# Binding a prolyl-tRNA synthetase associated domain

A leucine on a target loop sits at the centre of this site, touched by both the first and third helices of a 72-residue minibinder. The target is a prolyl-tRNA synthetase associated domain-containing protein from Burkholderiales. All structures here are computed models, and the binding outcomes are predicted from them, not measured.

Target sequence: MPSTDNPLLQWSRPTLLEYLRDQDIAFEEAIHPAVFTMAESAALDIDLAGQRCKNLLVRNKKGKQDFLVVTGPDAGIDLAALAQALGTGRLSLCPPARMQALLGVAPGALSPLALVADTAPQPVRLLMDESLRANPRFLFHPLVNTSTICLNGESLHKFLESTGHCAEYLSIPTTR

Starting binder: QDEEEDEEDEREYIREQRQYIRSYLELYESHGEDYSPDYEEFREFFFRFNLDDGDDEAFSRLLRRFLRIFPF

Predicted structure:
């Protein structure tokens, strides 16, 4: 679906949603004003039931590894503790320019759905908090922070498999 | 020697993380709406933060608060 004749013609909300339909991945969608904080997200008046998530793209520059970390909405992710749990070097927030280059999204619109764009030889690793393993329904942004889709765990894993990714579940360290 | 390189690496790391946070705040402020009290408090904390001598504890507090407020 994406074109290579313009490097800015990456995945978009419409092409992602078409991809989901083509893969027989069920979802529901709500359009809403842009959200930039967890408090704004929690205050949204949208008619979708599901687990709101916090999504963070981090990297280990030395190892040239990128991780998409997904937790529940109230978690403060502890990057130093996470690096220790992963046995990796120091983790940093992935710069917006790199996030755009890897996944075609701006901060605030990140979710596991952005992995559709990850075609790098060393793929982004998806790390999901253990508490999310049995979650029946997820709320994620479809590449824009003015829309939210709801999909179940089976659909999420089917999507991830179709893009060459899998969810790695672990207890994501959090700060107080 | 190794100590100087470690200090420069630590300063670069903190600088990069602070630049990321600033970019996100600028993005949020370009939204132009009323801001939550949590955001206003964080913003004041962010602009008072001093990078001199690499106060790791102050930076850790800055990063922790940022990661609690914003969804990405």
């Amino acid at each position: 679906m994406p074109s290579t004749d313009n490097p800015l013609l990456q995945w978009s909300r419409p092409t992602l949603l078409e991809y989901l339909r083509d893969q027989d991945i069920a979802f529901e969608e709500a359009i809403h004003p842009a959200v930039f904080t967890m408090a704004e997200s929690a205050a949204l008046d949208i008619d979708l039931a599901g687990q709101r998530c916090k999504n963070l793209l981090v990297r280990n520059k030395k190892g040239k590894q990128d991780f998409l970390v997904v937790t529940g909405p109230d978690a403060g992710i502890d990057l130093a503790a996470l690096a220790q749990a992963l046995g990796t070097g120091r983790l940093s927030l992935c710069p917006p320019a790199r996030m755009q280059a890897l996944l075609g999204v701006a901060p605030g619109a990140l979710s596991p759905l952005a992995l559709v764009a990850d075609t790098a030889p060393q793929p982004v690793r998806l790390l999901m908090d253990e508490s999310l393993r049995a979650n029946p329904r997820f709320l994620f942004h479809p590449l824009v922070n003015t829309s939210t889709i709801c999909l179940n765990g089976e659909s999420l894993h089917k999507f991830l498999e179709s893009t060459g990714h899998c969810a790695e579940y672990l207890s994501i360290p959090t700060t107080r | 020697q190794d100590e100087e390189e470690d200090e420069e690496d630590e300063r670069e790391y903190i600088r990069e993380q602070r630049q990321y946070i600033r970019s996100y705040l600028e993005l949020y402020e370009s939204h132009g709406e009323d801001y939550s009290p949590d955001y206003e408090e964080f913003r004041e904390f962010f602009f008072r933060f001093n990078l001199d001598d690499g106060d790791d504890e102050a930076f850790s507090r800055l990063l922790r608060r940022f990661l609690r407020i914003f969804p990405f």

That leucine is Leu93. Binder helix 1 runs past it, from target Arg90 to Phe36, while helix 3 and the binder's tail meet the target strand from Lys54 to Leu56. Each candidate makes changes to the baseline, the best binder so far.

## Helix 3 and the middle of helix 1

Q: True or false: changing Arg64 to Glu and Arg68 to Lys weakens predicted binding.

A: False; it is roughly equal, and the baseline stays. In helix 3, Glu64 still rests against target Thr175, while Lys68 hydrogen-bonds to the backbone of target Arg176 instead of Thr175. Backbone bonds to target Lys54 and Asn55 disappear at no evident net cost.

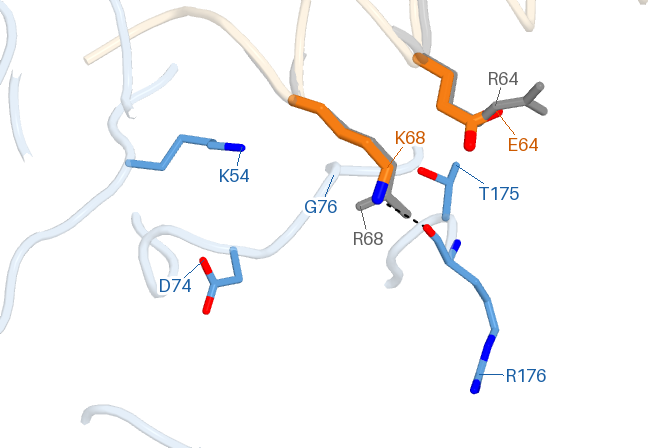
Arg68 to Lys and Arg64 to Glu near target Lys54, Thr175 and Arg176, with old side chains gray, new ones orange and target residues blue. These views use one predicted model apiece and draw its polar contacts as dashes; some don't hold up in repeat predictions, and the text doesn't count them.

Q: Is Tyr20 to Thr with Tyr24 to Phe harmful or helpful to the complex?

A: Helpful, by prediction, and this becomes the baseline. In helix 1, Thr20 keeps contact with target Leu93 and Pro95. Phe24 gives up a hydrogen bond to target Phe36 and lies against Pro96, Met99 and Pro107. That nonpolar patch plausibly suits a ring without a hydroxyl, though either change could be responsible.

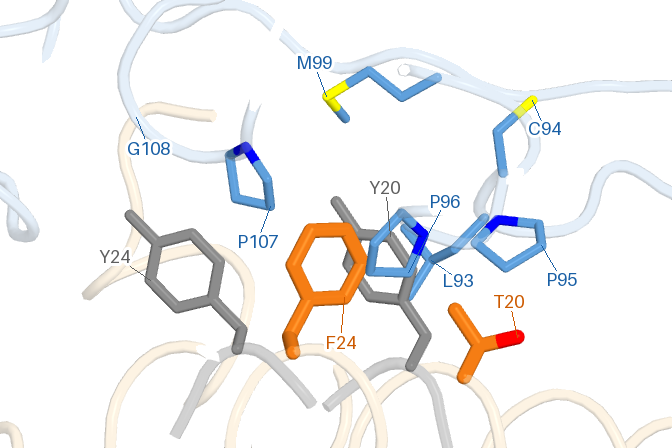
Tyr20 to Thr and Tyr24 to Phe beside target Leu93, Pro95, Pro96, Met99 and Pro107.

## The tail and the end of helix 3

Q: State whether Asp9 to His, Arg68 to Lys and Phe72 to Glu are together favourable or unfavourable.

A: Strongly unfavourable in the model. The binder sits differently, none of the new residues holds a steady contact, and terminal position 72 leaves target Leu110. Lys68 is tolerated earlier, so a charge replacing the terminal ring is a reasonable suspect.

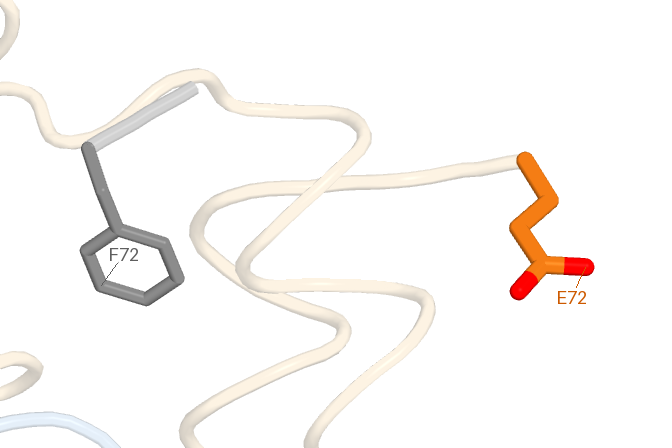
Phe72 to Glu, with the old binder laid onto the new pose and no target residue close enough to draw.

Q: What would you expect from Phe66 to Leu with Phe70 to Ile?

A: Expect weaker binding. Phe66 in helix 3 presses on target Leu93, which Leu66 only grazes, and position 70 in the tail loses its hold on target Thr37. The smaller side chains may lack the rings' reach.

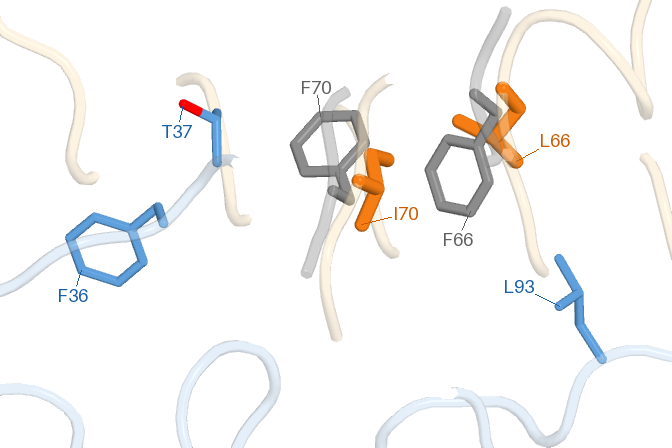
Phe70 to Ile and Phe66 to Leu near target Phe36, Thr37 and Leu93.

## Around target Leu93 and the prolines

Q: How does a candidate with Glu10 to Ile and Gln17 to Asn compare with the baseline in affinity?

A: It is predicted to fall far short, with no reliable placement on the target. In the baseline's helix 1, Glu10 forms a salt bridge with target Arg90, and Gln17 hydrogen-bonds to the backbone of target Leu93. The shorter Asn may not reach, but this candidate cannot separate the changes.

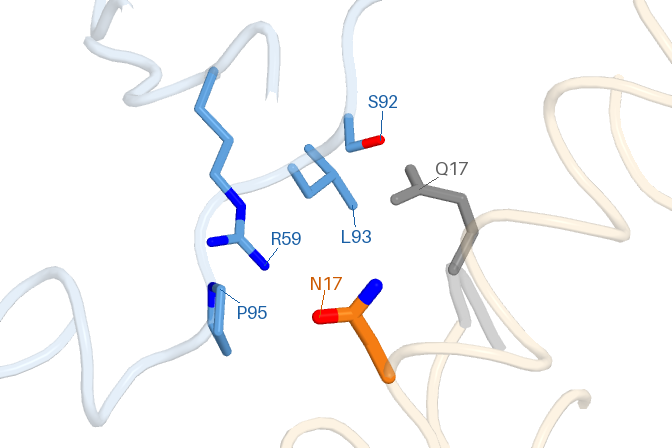
Gln17 to Asn, laid onto the earlier pose, near target Ser92 and Leu93.

Q: In which direction do Phe24 to Ala, Asp38 to Asn and Arg68 to Gln push binding?

A: Downward, in the prediction. Ala24 merely brushes target Pro96, where the ring covers Pro96, Met99 and Pro107. Asn38 in helix 2 gains contact with target Thr37, and position 68 stays marginal. Lost nonpolar packing probably outweighs the gains, even with binder Phe72 moving onto that patch.

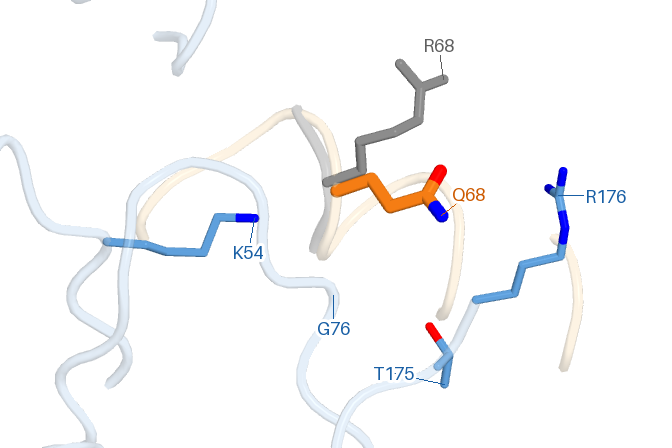
Arg68 to Gln near target Lys54, Gly76, Thr175 and Arg176.

Q: True or false: a candidate with Thr20 to Lys, Ser23 to Trp and Phe72 to His binds less tightly than the baseline.

A: True, far less tightly by prediction, and no dependable pose emerges. The baseline's Thr20 and Ser23 sit against target Pro95 and Pro96 respectively, and its Phe72 against Leu110. Crowding at the prolines is possible, but the cause is unresolved.

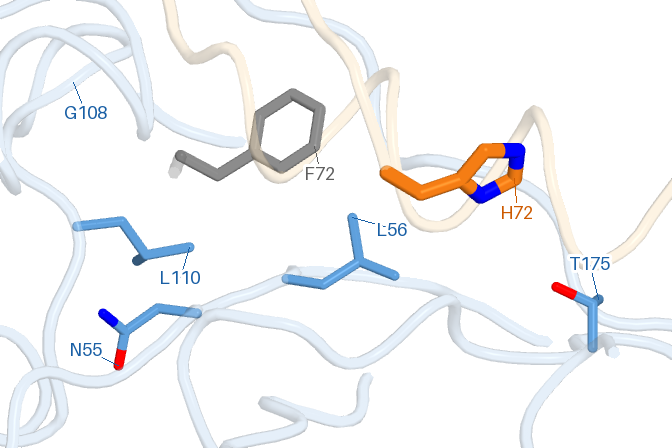
Phe72 to His, laid onto the earlier pose, near target Asn55, Leu56 and Leu110.

Q: Are Asp34 to Arg, Leu63 to Val and Phe66 to Glu together harmful or helpful?

A: Very harmful to the modelled complex. Binder positions 63 and 66 both lose target Leu93, while loop position 34 has no steady contact before or after. Shortening one hydrophobic side chain and charging another probably dismantles the cover over that leucine.

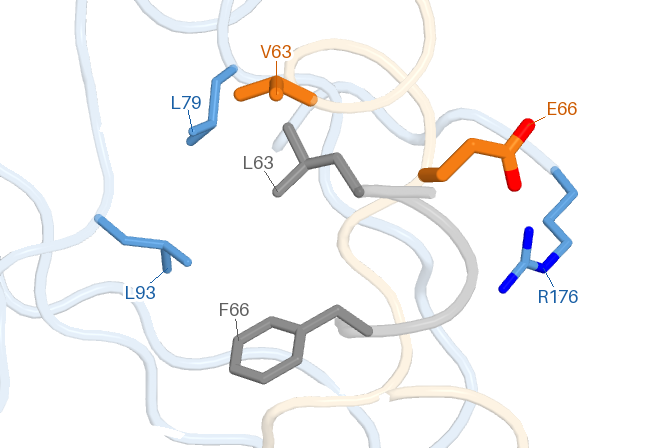
Leu63 to Val and Phe66 to Glu near target Leu79, Leu93 and Arg176.

## The tail and neighbouring helices

Q: State whether Glu5 to Met, Pro71 to Gly and Phe72 to Ala are together favourable or unfavourable.

A: Favourable for predicted binding, and all are carried forward. Gly71 sheds proline's packing but keeps the backbone bond to target Asn55. Ala72 trades target Leu110 for Thr37 and Met38, and its backbone hydrogen-bonds to target His141. A smaller, more flexible tail may settle more easily. Position 5 makes no steady contact either way.

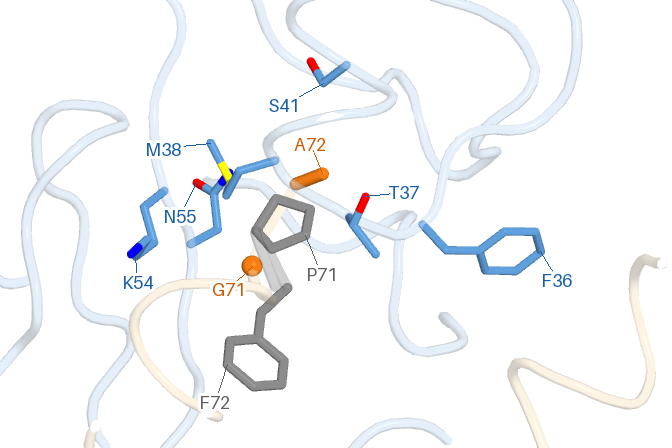
Phe72 to Ala and Pro71 to Gly near target Thr37, Met38 and Asn55, with the old binder laid onto the new pose.

Q: What would you expect from Gln17 to Tyr, Asp38 to Lys and Arg68 to Trp?

A: Expect much weaker binding. Tyr17 touches target Leu79, Ser92 and Leu93 but lacks glutamine's hydrogen bond. Trp68 spreads over target Asp74 to Gly76, exchanging a bond to Thr175 for one to Lys54, and Lys38 loses a faint contact. Extra packing apparently cannot replace well-placed polar groups.

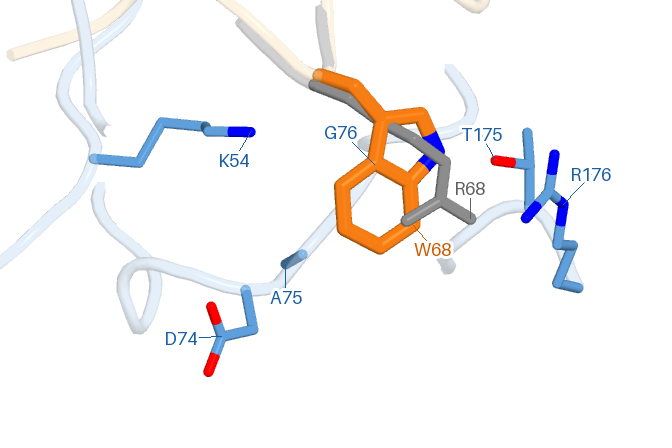
Arg68 to Trp near target Lys54, Asp74, Ala75, Gly76 and Thr175.

## Helix 1 and target Phe36

Q: How do Ile21 to Met, Leu27 to Ile and Tyr28 to Lys together compare with the baseline?

A: The candidate outperforms it in predicted affinity and replaces it. Ile27 adds target Phe36 and Pro96 to the existing Pro107 contact. Lys28 still lies along target Phe36 and Thr37, and turns a hydrogen bond with Glu40 into a salt bridge. Met21 loosens from target Leu93, so the broader packing and charge pairing are likelier contributors.

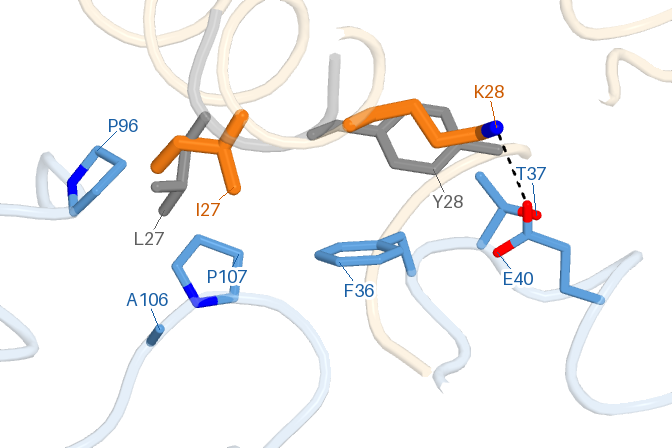
Tyr28 to Lys and Leu27 to Ile beside target Phe36, Glu40, Pro96 and Pro107.

Q: In which direction do Glu10 to Ile, Gln17 to Asn and Lys28 to Tyr push binding?

A: Sharply downward in the model, which finds no convincing pose. The changes remove the salt-bridge partners of target Arg90 and Glu40 and shorten the side chain bonded to Leu93. Earlier baselines carry Tyr28, so suspicion falls on the other changes.

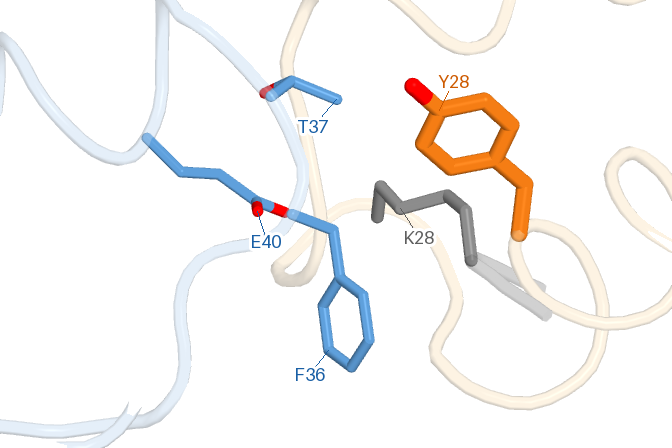
Lys28 to Tyr, laid onto the earlier pose, near target Phe36, Thr37 and Glu40.

Q: True or false: Gln17 to Leu, Ile27 to Lys and His31 to Trp together weaken binding.

A: True; the predicted loss is large, and the binder's placement is uncertain. The Leu17 side chain cannot hydrogen-bond to target Leu93, Lys27 brings charge to a nonpolar patch, and Trp31 adds bulk where histidine meets target Phe36. Any of these could contribute.

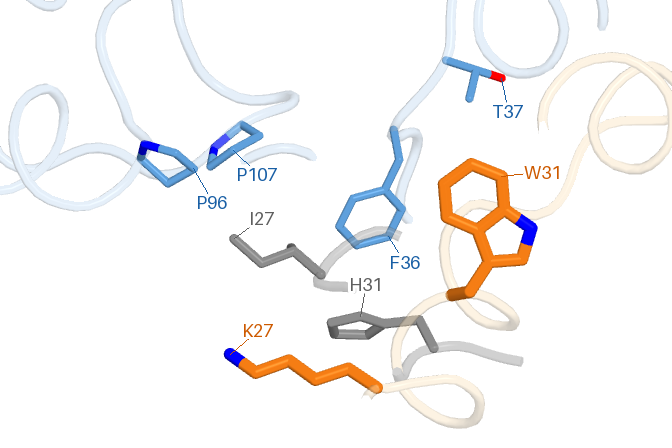
Ile27 to Lys and His31 to Trp, laid onto the earlier pose, near target Phe36, Pro96 and Pro107.

## The C-terminus and the helical face

Q: Are Ile27 to Ser, His31 to Ile and Ala72 to His together harmful or helpful?

A: Harmful, by prediction. Binder positions 27 and 31 both let go of target Phe36, and Ser27 only skims Pro107. His72 gains hydrogen bonds to the backbone of target Phe36, Thr37 and Gly108, but these seemingly fail to offset the packing lost from helix 1.

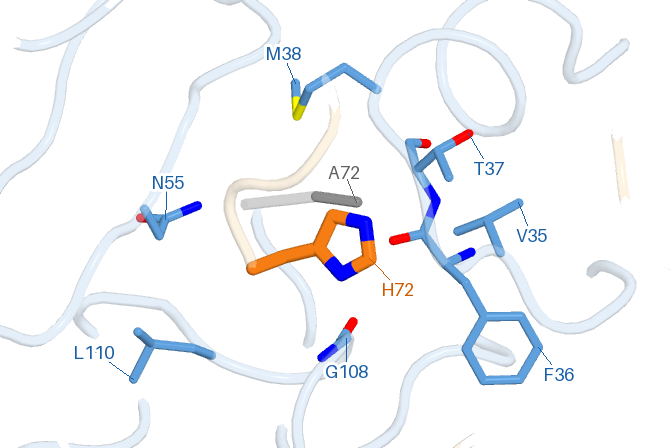
Ala72 to His among target Phe36, Thr37, Met38 and Gly108.

Q: State whether Gln17 to Asp with Ala72 to Asp is favourable or unfavourable.

A: Highly unfavourable as computed, with no trustworthy pose. Asp17 lacks the length and amide of the glutamine bonded to target Leu93. Asp72 puts charge where alanine tucks against target Thr37 and Met38. Burying either carboxylate could be costly.

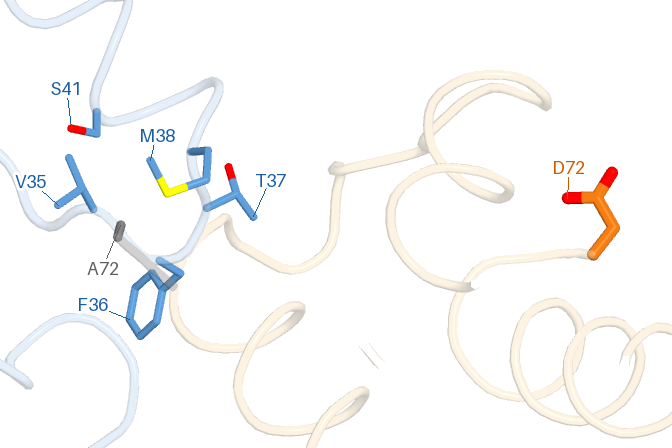
Ala72 to Asp, laid onto the earlier pose, near target Thr37, Met38 and Ser41.

Q: What would you expect from Phe24 to Leu, Phe66 to Tyr and Ala72 to Ile?

A: Expect far weaker binding. Leu24 retains target Pro96 and Pro107, but Tyr66 loses target Leu93. Ile72 moves onto that leucine, abandoning target Thr37, Met38 and His141. The added hydroxyl and bulkier tail look the likelier causes.

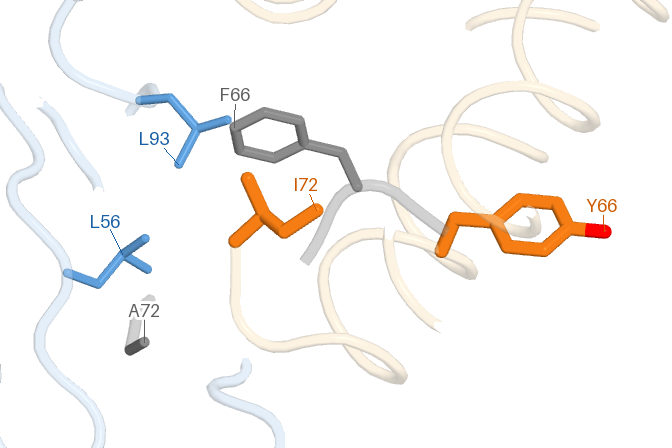
Ala72 to Ile and Phe66 to Tyr near target Leu56 and Leu93, with the old binder laid onto the new pose.

## The glutamates of helix 1

Q: How does a candidate with Glu16 to Phe, Met21 to Ile and Phe70 to Met compare with the baseline?

A: Its predicted affinity falls far short, and no pose is well supported. Phe16 cannot keep the salt bridge to target Lys61. Ile21 appears in earlier baselines, and Phe70 only lightly touches the target around Thr37 and Lys54, so the bridge is a plausible but unproven explanation.

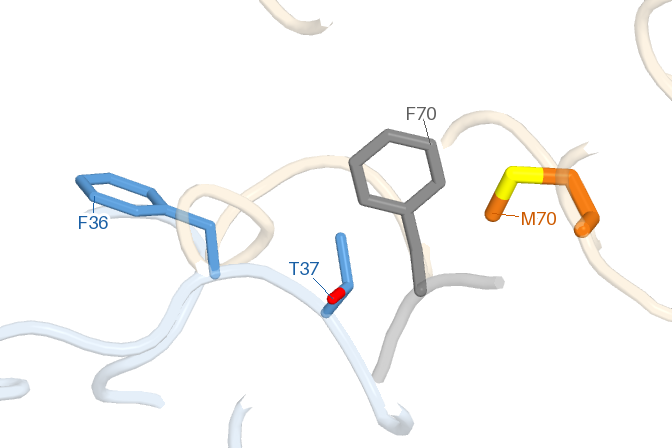
Phe70 to Met, laid onto the earlier pose, near target Phe36 and Thr37.

Q: In which direction do Glu10 to Ile and Asp34 to Asn push binding?

A: Nowhere much; predicted binding stays put, as does the baseline. Ile10 loses the salt bridge to target Arg90, and Asn34 a glancing contact with target Glu40. That bridge looks dispensable, which implicates Gln17 to Asn in the earlier candidates containing Ile10.

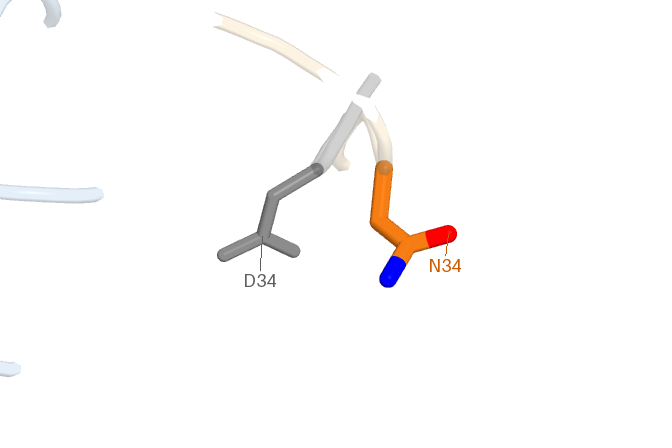
Asp34 to Asn, with no target residue close enough to draw.

## The whole interface

The best design carries Met5, Thr20, Met21, Phe24, Ile27, Lys28, Gly71 and Ala72. It is predicted to bind far better than the starting binder, with a confidently modelled interface.

Final binder: QDEEMDEEDEREYIREQRQTMRSFLEIKESHGEDYSPDYEEFREFFFRFNLDDGDDEAFSRLLRRFLRIFGA

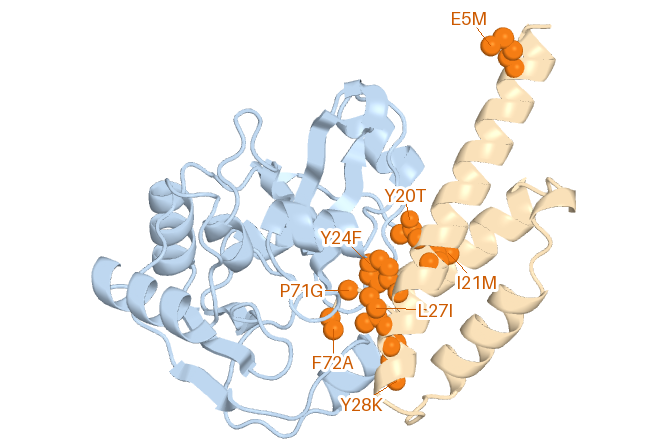
The final complex, with the target pale blue, the binder pale orange and side chains that differ from the start as orange spheres.

Because the changes come in groups, preferences at single positions are inferences. Around target Leu93, the predictions favour binder Gln17 bonding to the backbone, with hydrophobic Leu63 and Phe66 packed alongside. Every candidate that replaces Gln17 or Phe66 fares worse.

Along the target's prolines and Phe36, they favour small residues at binder positions 20 and 23, nonpolar Phe24 and Ile27, and His31. Binder Lys28 and Glu16 complement target Glu40 and Lys61, whereas the charge at binder position 10 seems optional. In the tail, they favour keeping Phe70 and ending with compact Gly71 and Ala72, whose backbones bond to target Asn55 and His141.

The predictions argue against charge at binder positions 27, 66 and 72, against shrinking 24 or 27, and against adding bulk for extra contacts at the expense of the hydrogen bond to target Leu93.